Side-chain choices in a minibinder for a winged helix-turn-helix regulator

The target is a bacterial winged helix-turn-helix transcriptional regulator: MRAAAFRALSDPIRLSILDQLNRGRRCVCDLQEVLDVAPNLLSYHLRILREAGLVVSFRRGRWVDYQIADGAAEAVRAALPSPLIEVVS

The starting design is a 94-residue minibinder: SKGKIEKAKEFNKIAIKLISEPSVSESSVKSLEEILSFVESLKSEGEEEALGAISKAIMYALLVKMYEIYEENPDDENAKKGFEIAKRIVELVQ

Folding the sequences together gives this model.
Amino acid sequence: MRAAAFRALSDPIRLSILDQLNRGRRCVCDLQEVLDVAPNLLSYHLRILREAGLVVSFRRGRWVDYQIADGAAEAVRAALPSPLIEVVS
Amino acid sequence: SKGKIEKAKEFNKIAIKLISEPSVSESSVKSLEEILSFVESLKSEGEEEALGAISKAIMYALLVKMYEIYEENPDDENAKKGFEIAKRIVELVQ
Repeated sequence: MRAAAFRALSDPIRLSILDQLNRGRRCVCDLQEVLDVAPNLLSYHLRILREAGLVVSFRRGRWVDYQIADGAAEAVRAALPSPLIEVVS
Repeated sequence: SKGKIEKAKEFNKIAIKLISEPSVSESSVKSLEEILSFVESLKSEGEEEALGAISKAIMYALLVKMYEIYEENPDDENAKKGFEIAKRIVELVQ
């Protein structure tokens, strides 16, 4: 599993995005409003989460929605650093 | 139960805050103990379902963060405690 998952989880804004998406699919504008994050910064963080396989996006007309990717928790668990693998076995 | 689900959401926010901090204070240790106590209560009551996939992901991230702080500060008793508590949390939620 890629270290990208833990790099993606090393930022409080990205963790807050995931917490919001835990409530279900959300559009980008809702995330902007709730998190009070500039559009460019939000786009940057969403890209990192998407490239790490933690979220997926959907176009809905002119809107873009995001949700948690299936298996995201398992992907994070599998990416744990070697000294910590025994904790989850 | 619906109450446990709402409590899990509150503890997610606490964990996120802990992950954002560069060190482990005495108050951080107390917050970690509260998270552990909550997870223990879920397990003893058979309500592990209140911890969804994201709560578990956040707890894994918390473990990694506590490990990093302790690794850099091995003589810091709060960092040591934080790491030990985070390990226990993850052992229970997996």

The site is largely helical. The target offers nonpolar side chains, including Phe6, Leu9, Leu15, Leu84 and Val87, alongside polar Asp19, Asn22 and Arg23, and the binder meets it mainly with helices 1, 4 and 5. Nothing here is measured: every structure and every effect on binding is a model's prediction. Each variant is made from, and compared with, the best design so far, which we call the working design.

Q: Binder Ile16, in helix 1, rests against target Leu15. What happens when I16V trims it by one carbon?

A: Computed binding is essentially unchanged, and we keep the starting design. Val16 still meets Leu15 and also reaches target Ser10, while binder Tyr60 loses target Phe6. In this pose, the smaller side chain seems to suffice.

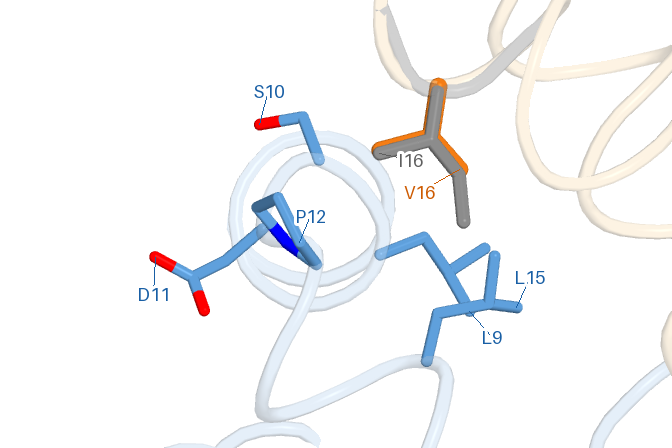
I16V near target Ser10, Pro12 and Leu15, with the old side chain gray, the new one orange and the target's residues blue. Dashes in these pictures mark polar contacts in a single prediction; only those that persist from model to model count as bonds in the text.

Q: Binder Lys9, also in helix 1, has no lasting contact with the target. Does K9N matter?

A: The mutation is predicted to be beneficial, and it enters the working design. Asn9 lies against target Arg23, so removing a positive charge near that arginine may relieve repulsion. The pose also shifts: binder Ile16 gains target Pro12, binder Ala53 gains target Ala73, and binder Tyr60 trades target Phe6, Val76 and Arg77 for Leu80.

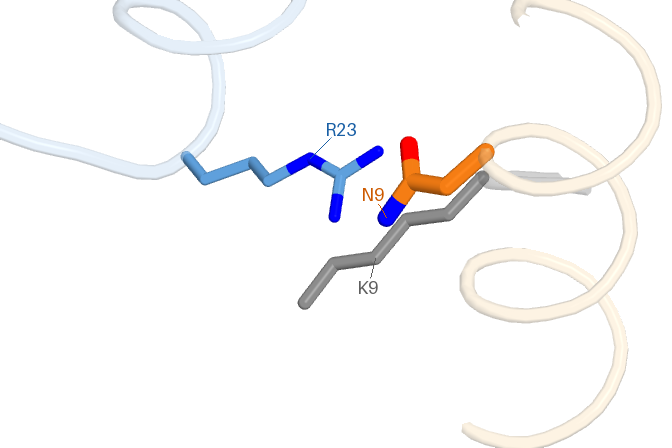
K9N beside target Arg23.

Q: Binder Tyr67, in helix 4, now leans on target Val87. What would you expect from Y67R?

A: Computed binding goes down sharply. The binder can no longer be placed reliably, so there are no new contacts to read. A flexible, charged side chain is probably a poor substitute for an aromatic ring on this nonpolar surface.

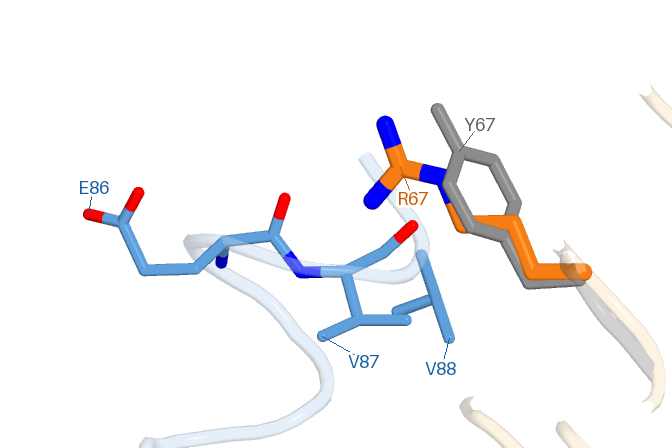
Y67R laid onto the earlier pose, with target Glu86, Val87 and Val88.

Q: Binder Ile5, in helix 1, does not consistently touch the target. How does I5L fare?

A: It is predicted to be deleterious. Leu5 makes no regular contact either, so the interface does not explain the result.

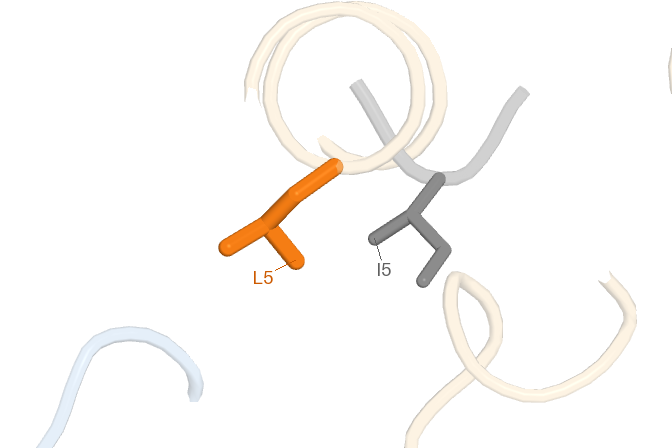
I5L, with no target residue near enough to draw.

Q: Gln94, the loop residue at the binder's C terminus, sits against target Pro83. What does Q94Y do?

A: It is predicted to destabilize the complex severely, and no dependable pose emerges. The ring may be too bulky for this spot, though that is only a guess.

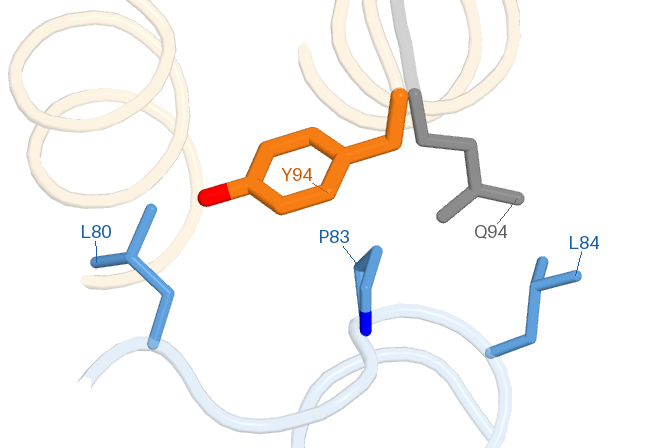
Q94Y laid onto the earlier pose, with target Leu80, Pro83 and Leu84.

Q: Binder Ile58, in helix 4, only grazes target Leu15 and Asp19. What if I58R puts a positive charge there?

A: Computed binding goes down. Arg58 does lie against Asp19 and form a salt bridge with it, but the binder adopts a different pose. The charge pair apparently fails to repay the cost of that rearrangement.

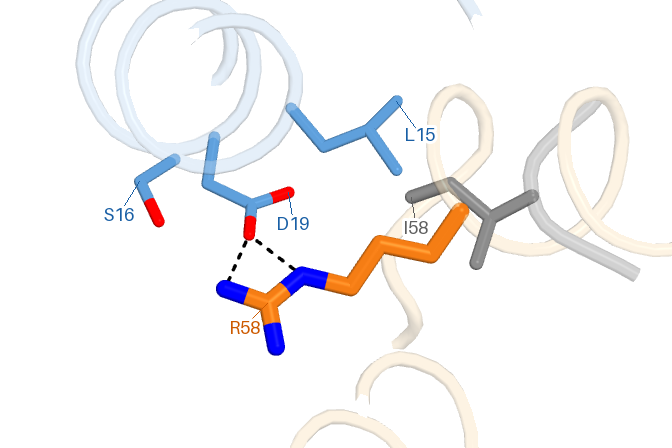
I58R with target Leu15, Ser16 and Asp19.

Q: Binder Ile16 now touches target Pro12, Leu15 and Asp19. How does I16R compare?

A: The predicted effect is deleterious. Arg16 keeps Leu15, hydrogen-bonds to target Ser16 and forms a salt bridge with Asp19. As the pose shifts, binder helix 4 gains target Val76 and Arg77, but binder Asn12 loses its hydrogen bond to Asp19, and contacts with target Pro12 and Ala73 disappear. The new polar bonds seem to be worth less than what they displace.

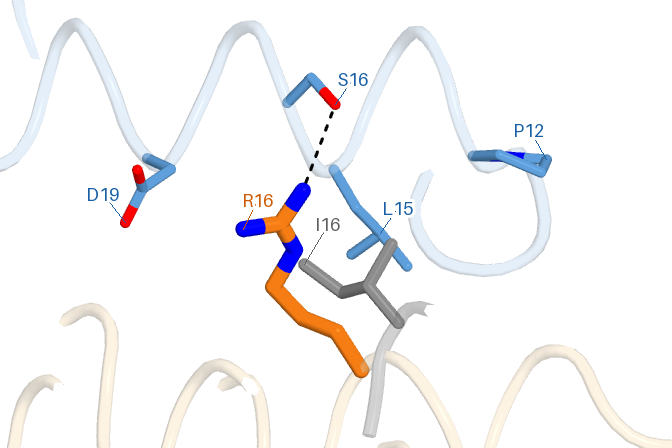
I16R among target Pro12, Leu15, Ser16 and Asp19.

Q: A turn further along helix 1, binder Ile19 brushes target Pro12 and Leu15. What follows from I19K?

A: This variant is predicted to destabilize the complex. Lys19 hydrogen-bonds to target Ser10, and a shifted pose again brings in target Val76 and Arg77. However, binder Ile16 and Ser20 leave Pro12, and binder Asn12 loses its bond to target Asp19. Helix 1 probably sits less well as a result.

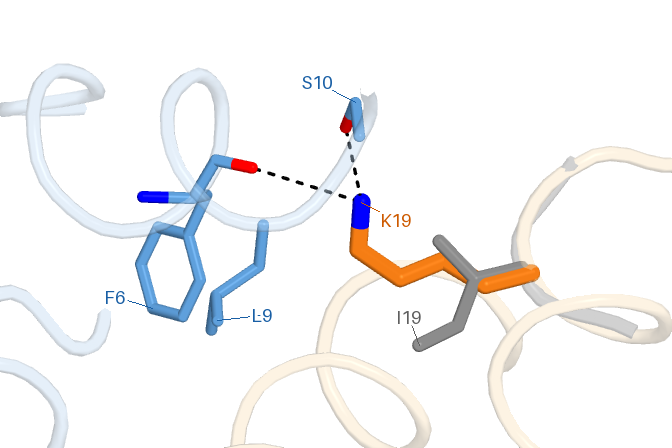
I19K near target Phe6, Leu9 and Ser10.

Q: Binder Lys87, in helix 5, lies against target Val88. Which way does K87W move the prediction?

A: Computed binding falls. Trp87 meets target Arg77 and Leu80 instead, with the binder docked differently. The large ring may find its partners at the expense of the overall fit.

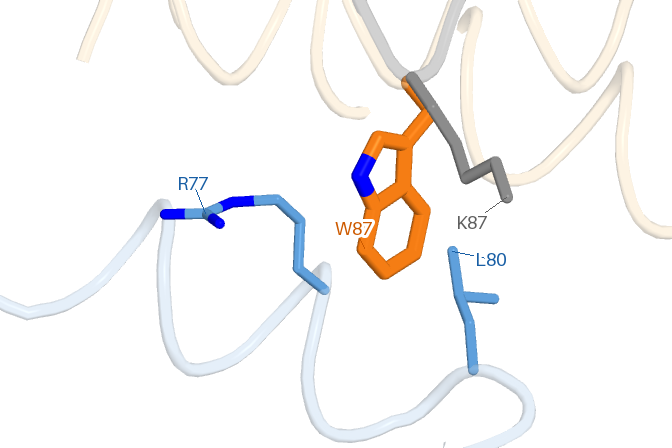
K87W with target Arg77 and Leu80.

Q: With Asn9 in place, binder Ile16 spans target Pro12, Leu15 and Asp19. What does I16V do in this setting?

A: This time it is predicted to be deleterious. Val16 holds only Leu15. The pose shifts toward target Val76 and Arg77, while binder Ala53 loses target Ala73 and binder Leu63 and Phe83 lose target Val88. Isoleucine has more partners here than at the start, which may be why shortening it now carries a cost.

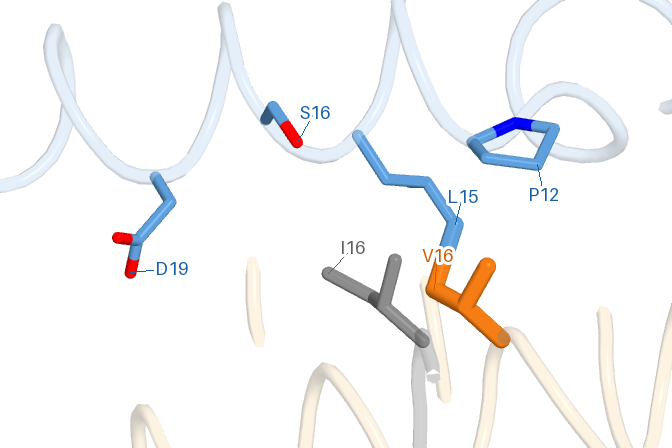
I16V facing target Pro12, Leu15, Ser16 and Asp19.

Q: Binder Tyr60, in helix 4, contacts target Leu80. What happens when Y60M swaps its ring for a flexible chain?

A: Computed binding goes down. Met60 keeps Leu80 and adds target Arg77, but the pose shifts, and target Val88 passes from binder Leu63 and Phe83 to binder Val90 and Gln94. The rigid ring may be better at holding the helices in register with the target.

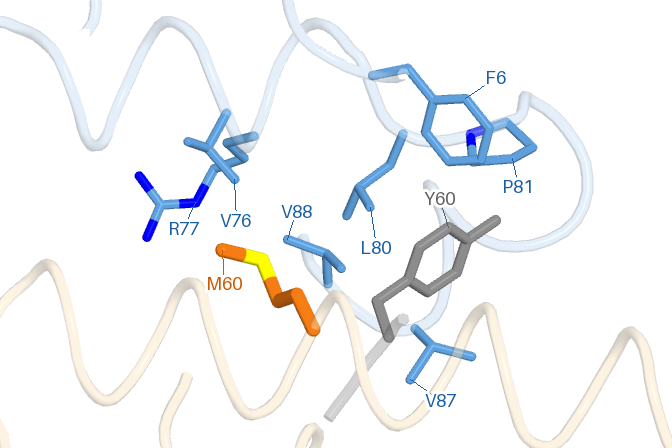
Y60M among target Val76, Arg77, Leu80 and Val88.

Q: Binder Val64, in helix 4, makes only glancing contact with target Val87. What does the much larger side chain of V64W bring?

A: The complex is predicted to be less stable. Trp64 reaches target Ala3, Phe6, Ala79, Leu80 and Pro81, but in a different pose. That suggests the existing arrangement has no room for it.

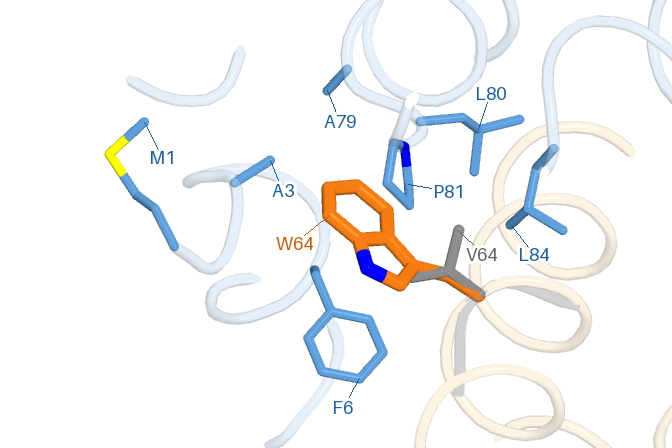
V64W with target Ala3, Phe6, Ala79, Leu80 and Pro81.

Q: Binder Gly52, in helix 3, has no persistent partner on the target. What about G52K?

A: Computed binding goes up greatly, and the working design now carries K9N and G52K. Lys52 itself only skims target Asn22. In the shifted pose, however, binder Ala53 makes a backbone hydrogen bond to Asn22, binder Lys56 takes over target Ala73, and binder Ile58 settles against target Asp19. Binder Ser20 and Ile54 let go of target Pro12 and Leu18, respectively. Replacing a flexible glycine may steady the local backbone, so the benefit need not come from the charge.

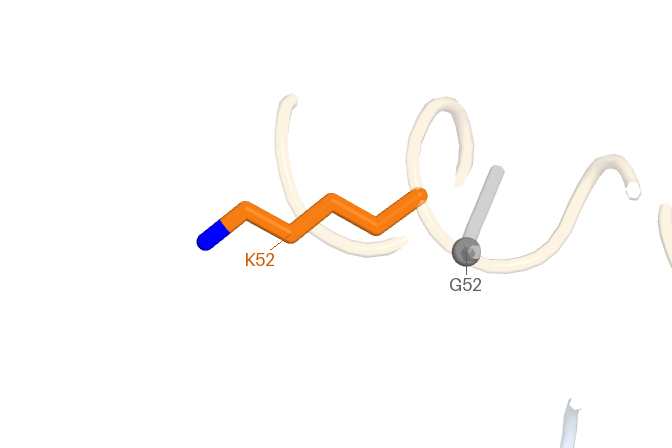
G52K, with the old binder laid onto the new pose and no target residue near enough to draw.

Q: Binder Val64 now sits against target Phe6. How does V64I, one carbon larger, fare?

A: It is predicted to be deleterious, even though Ile64 keeps Phe6 and adds target Leu80. The contacts alone do not account for this. Taken with the tryptophan result, it suggests that space here is limited.

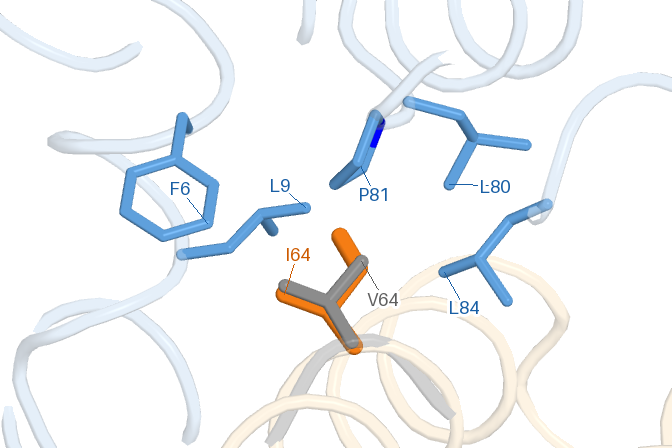
V64I near target Phe6, Leu9 and Leu80.

Q: Binder Tyr67 now rests on target Pro83 and Leu84. What is the effect of Y67F, which removes its hydroxyl?

A: Computed binding drops steeply. Phe67 touches the same residues, so the contacts leave the loss unexplained. Since arginine also fares badly here, both ring and hydroxyl seem to matter.

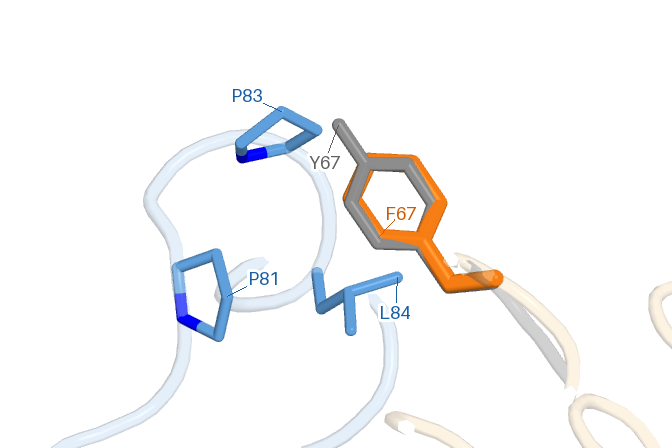
Y67F beside target Pro81, Pro83 and Leu84.

Q: In the working design, binder Ile16 covers target Pro12 and Leu15. What happens when I16L moves the side chain's branch point?

A: The mutation is predicted to destabilize the complex strongly. Leu16 keeps Leu15 but exchanges Pro12 for target Asp19. Binder Lys13 loses its salt bridge to Asp19, and binder Lys56 leaves target Ala73, although other contacts form with target Leu80 and Val88. Leucine's shape may fit Pro12 poorly while crowding the charge pair.

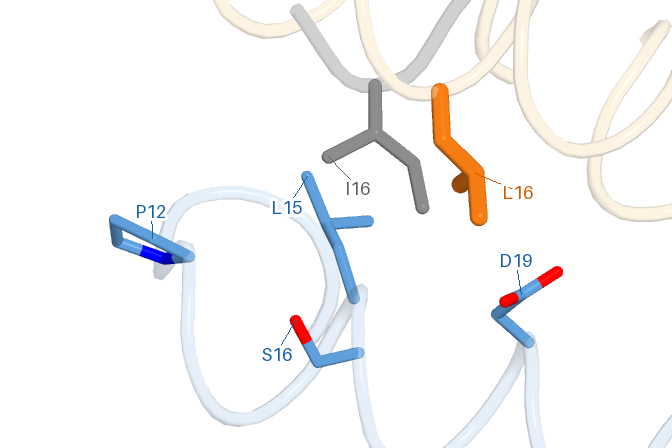
I16L with target Pro12, Leu15, Ser16 and Asp19.

Q: Take the same binder Ile16, against target Pro12 and Leu15. What would I16H do?

A: It is predicted to be highly deleterious, and the binder's placement becomes uncertain. A flat, polar ring is probably a poor match for this small nonpolar patch.

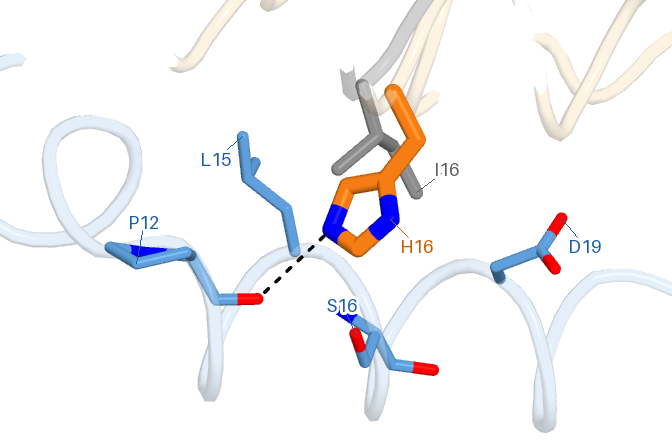
I16H near target Pro12, Leu15, Ser16 and Asp19.

Q: Binder Glu91, in helix 5, just reaches target Val87. What comes of reversing its charge with E91K?

A: The mutation is predicted to stabilize the complex, and it joins the working design. Lys91 lies against Val87, and binder Lys52 gains a backbone hydrogen bond to target Asn22. Binder Gln94 moves its hydrogen bond from the backbone of target Val87 to that of Val88, while binder Leu63 loses Val87. Lysine's longer hydrocarbon stem plausibly suits the valine better than a carboxylate does.

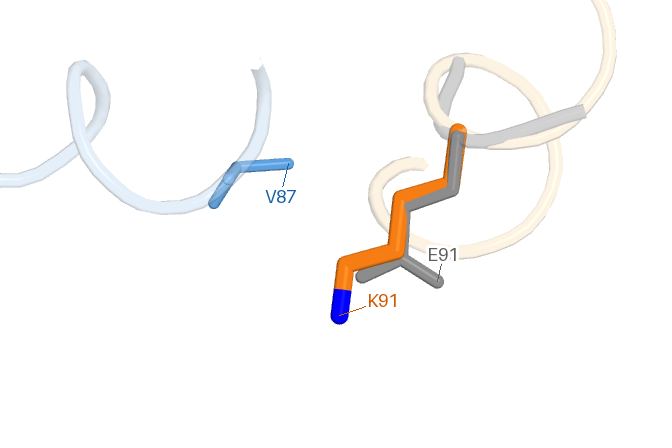
E91K beside target Val87.

The best design overall carries K9N, G52K and E91K, and its computed binding is far above that of the start: SKGKIEKANEFNKIAIKLISEPSVSESSVKSLEEILSFVESLKSEGEEEALKAISKAIMYALLVKMYEIYEENPDDENAKKGFEIAKRIVKLVQ

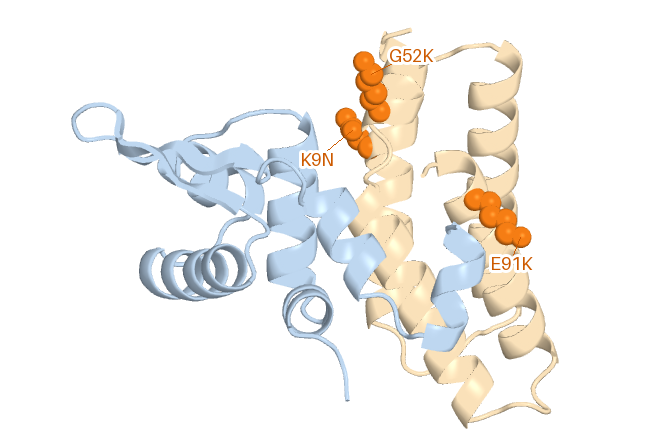
The whole final complex, with the target pale blue, the binder pale orange and the side chains that differ from the start as orange spheres.

What, then, does this target want? The predictions favor a closely fitted nonpolar core. Binder Ile16 covers target Pro12 and Leu15, with binder Ile19 alongside. Valine matches isoleucine at position 16 only in the starting design. On binder helix 4, the predictions favor Tyr60 against target Val76, Arg77, Leu80 and Val88, a compact Val64 against target Phe6 and Pro81, and Tyr67, hydroxyl included, against target Pro83 and Leu84.

Around that core, they favor a neutral binder Asn9 beside target Arg23, and binder Asn12 and Lys13 as the polar partners of target Asp19. Lysine is preferred to glycine at binder position 52, where backbone hydrogen bonds engage target Asn22. Binder Lys87 and Lys91 lie along target Val87, and binder Gln94 bonds to the backbone of target Val88.

The predictions disfavor positive charges at binder positions 16, 19, 58 and 67, larger side chains at 64, and bulky rings at 87 and 94. Even mutations as conservative as I5L, I16L and Y67F lower computed binding, and a new contact is best judged together with what it displaces.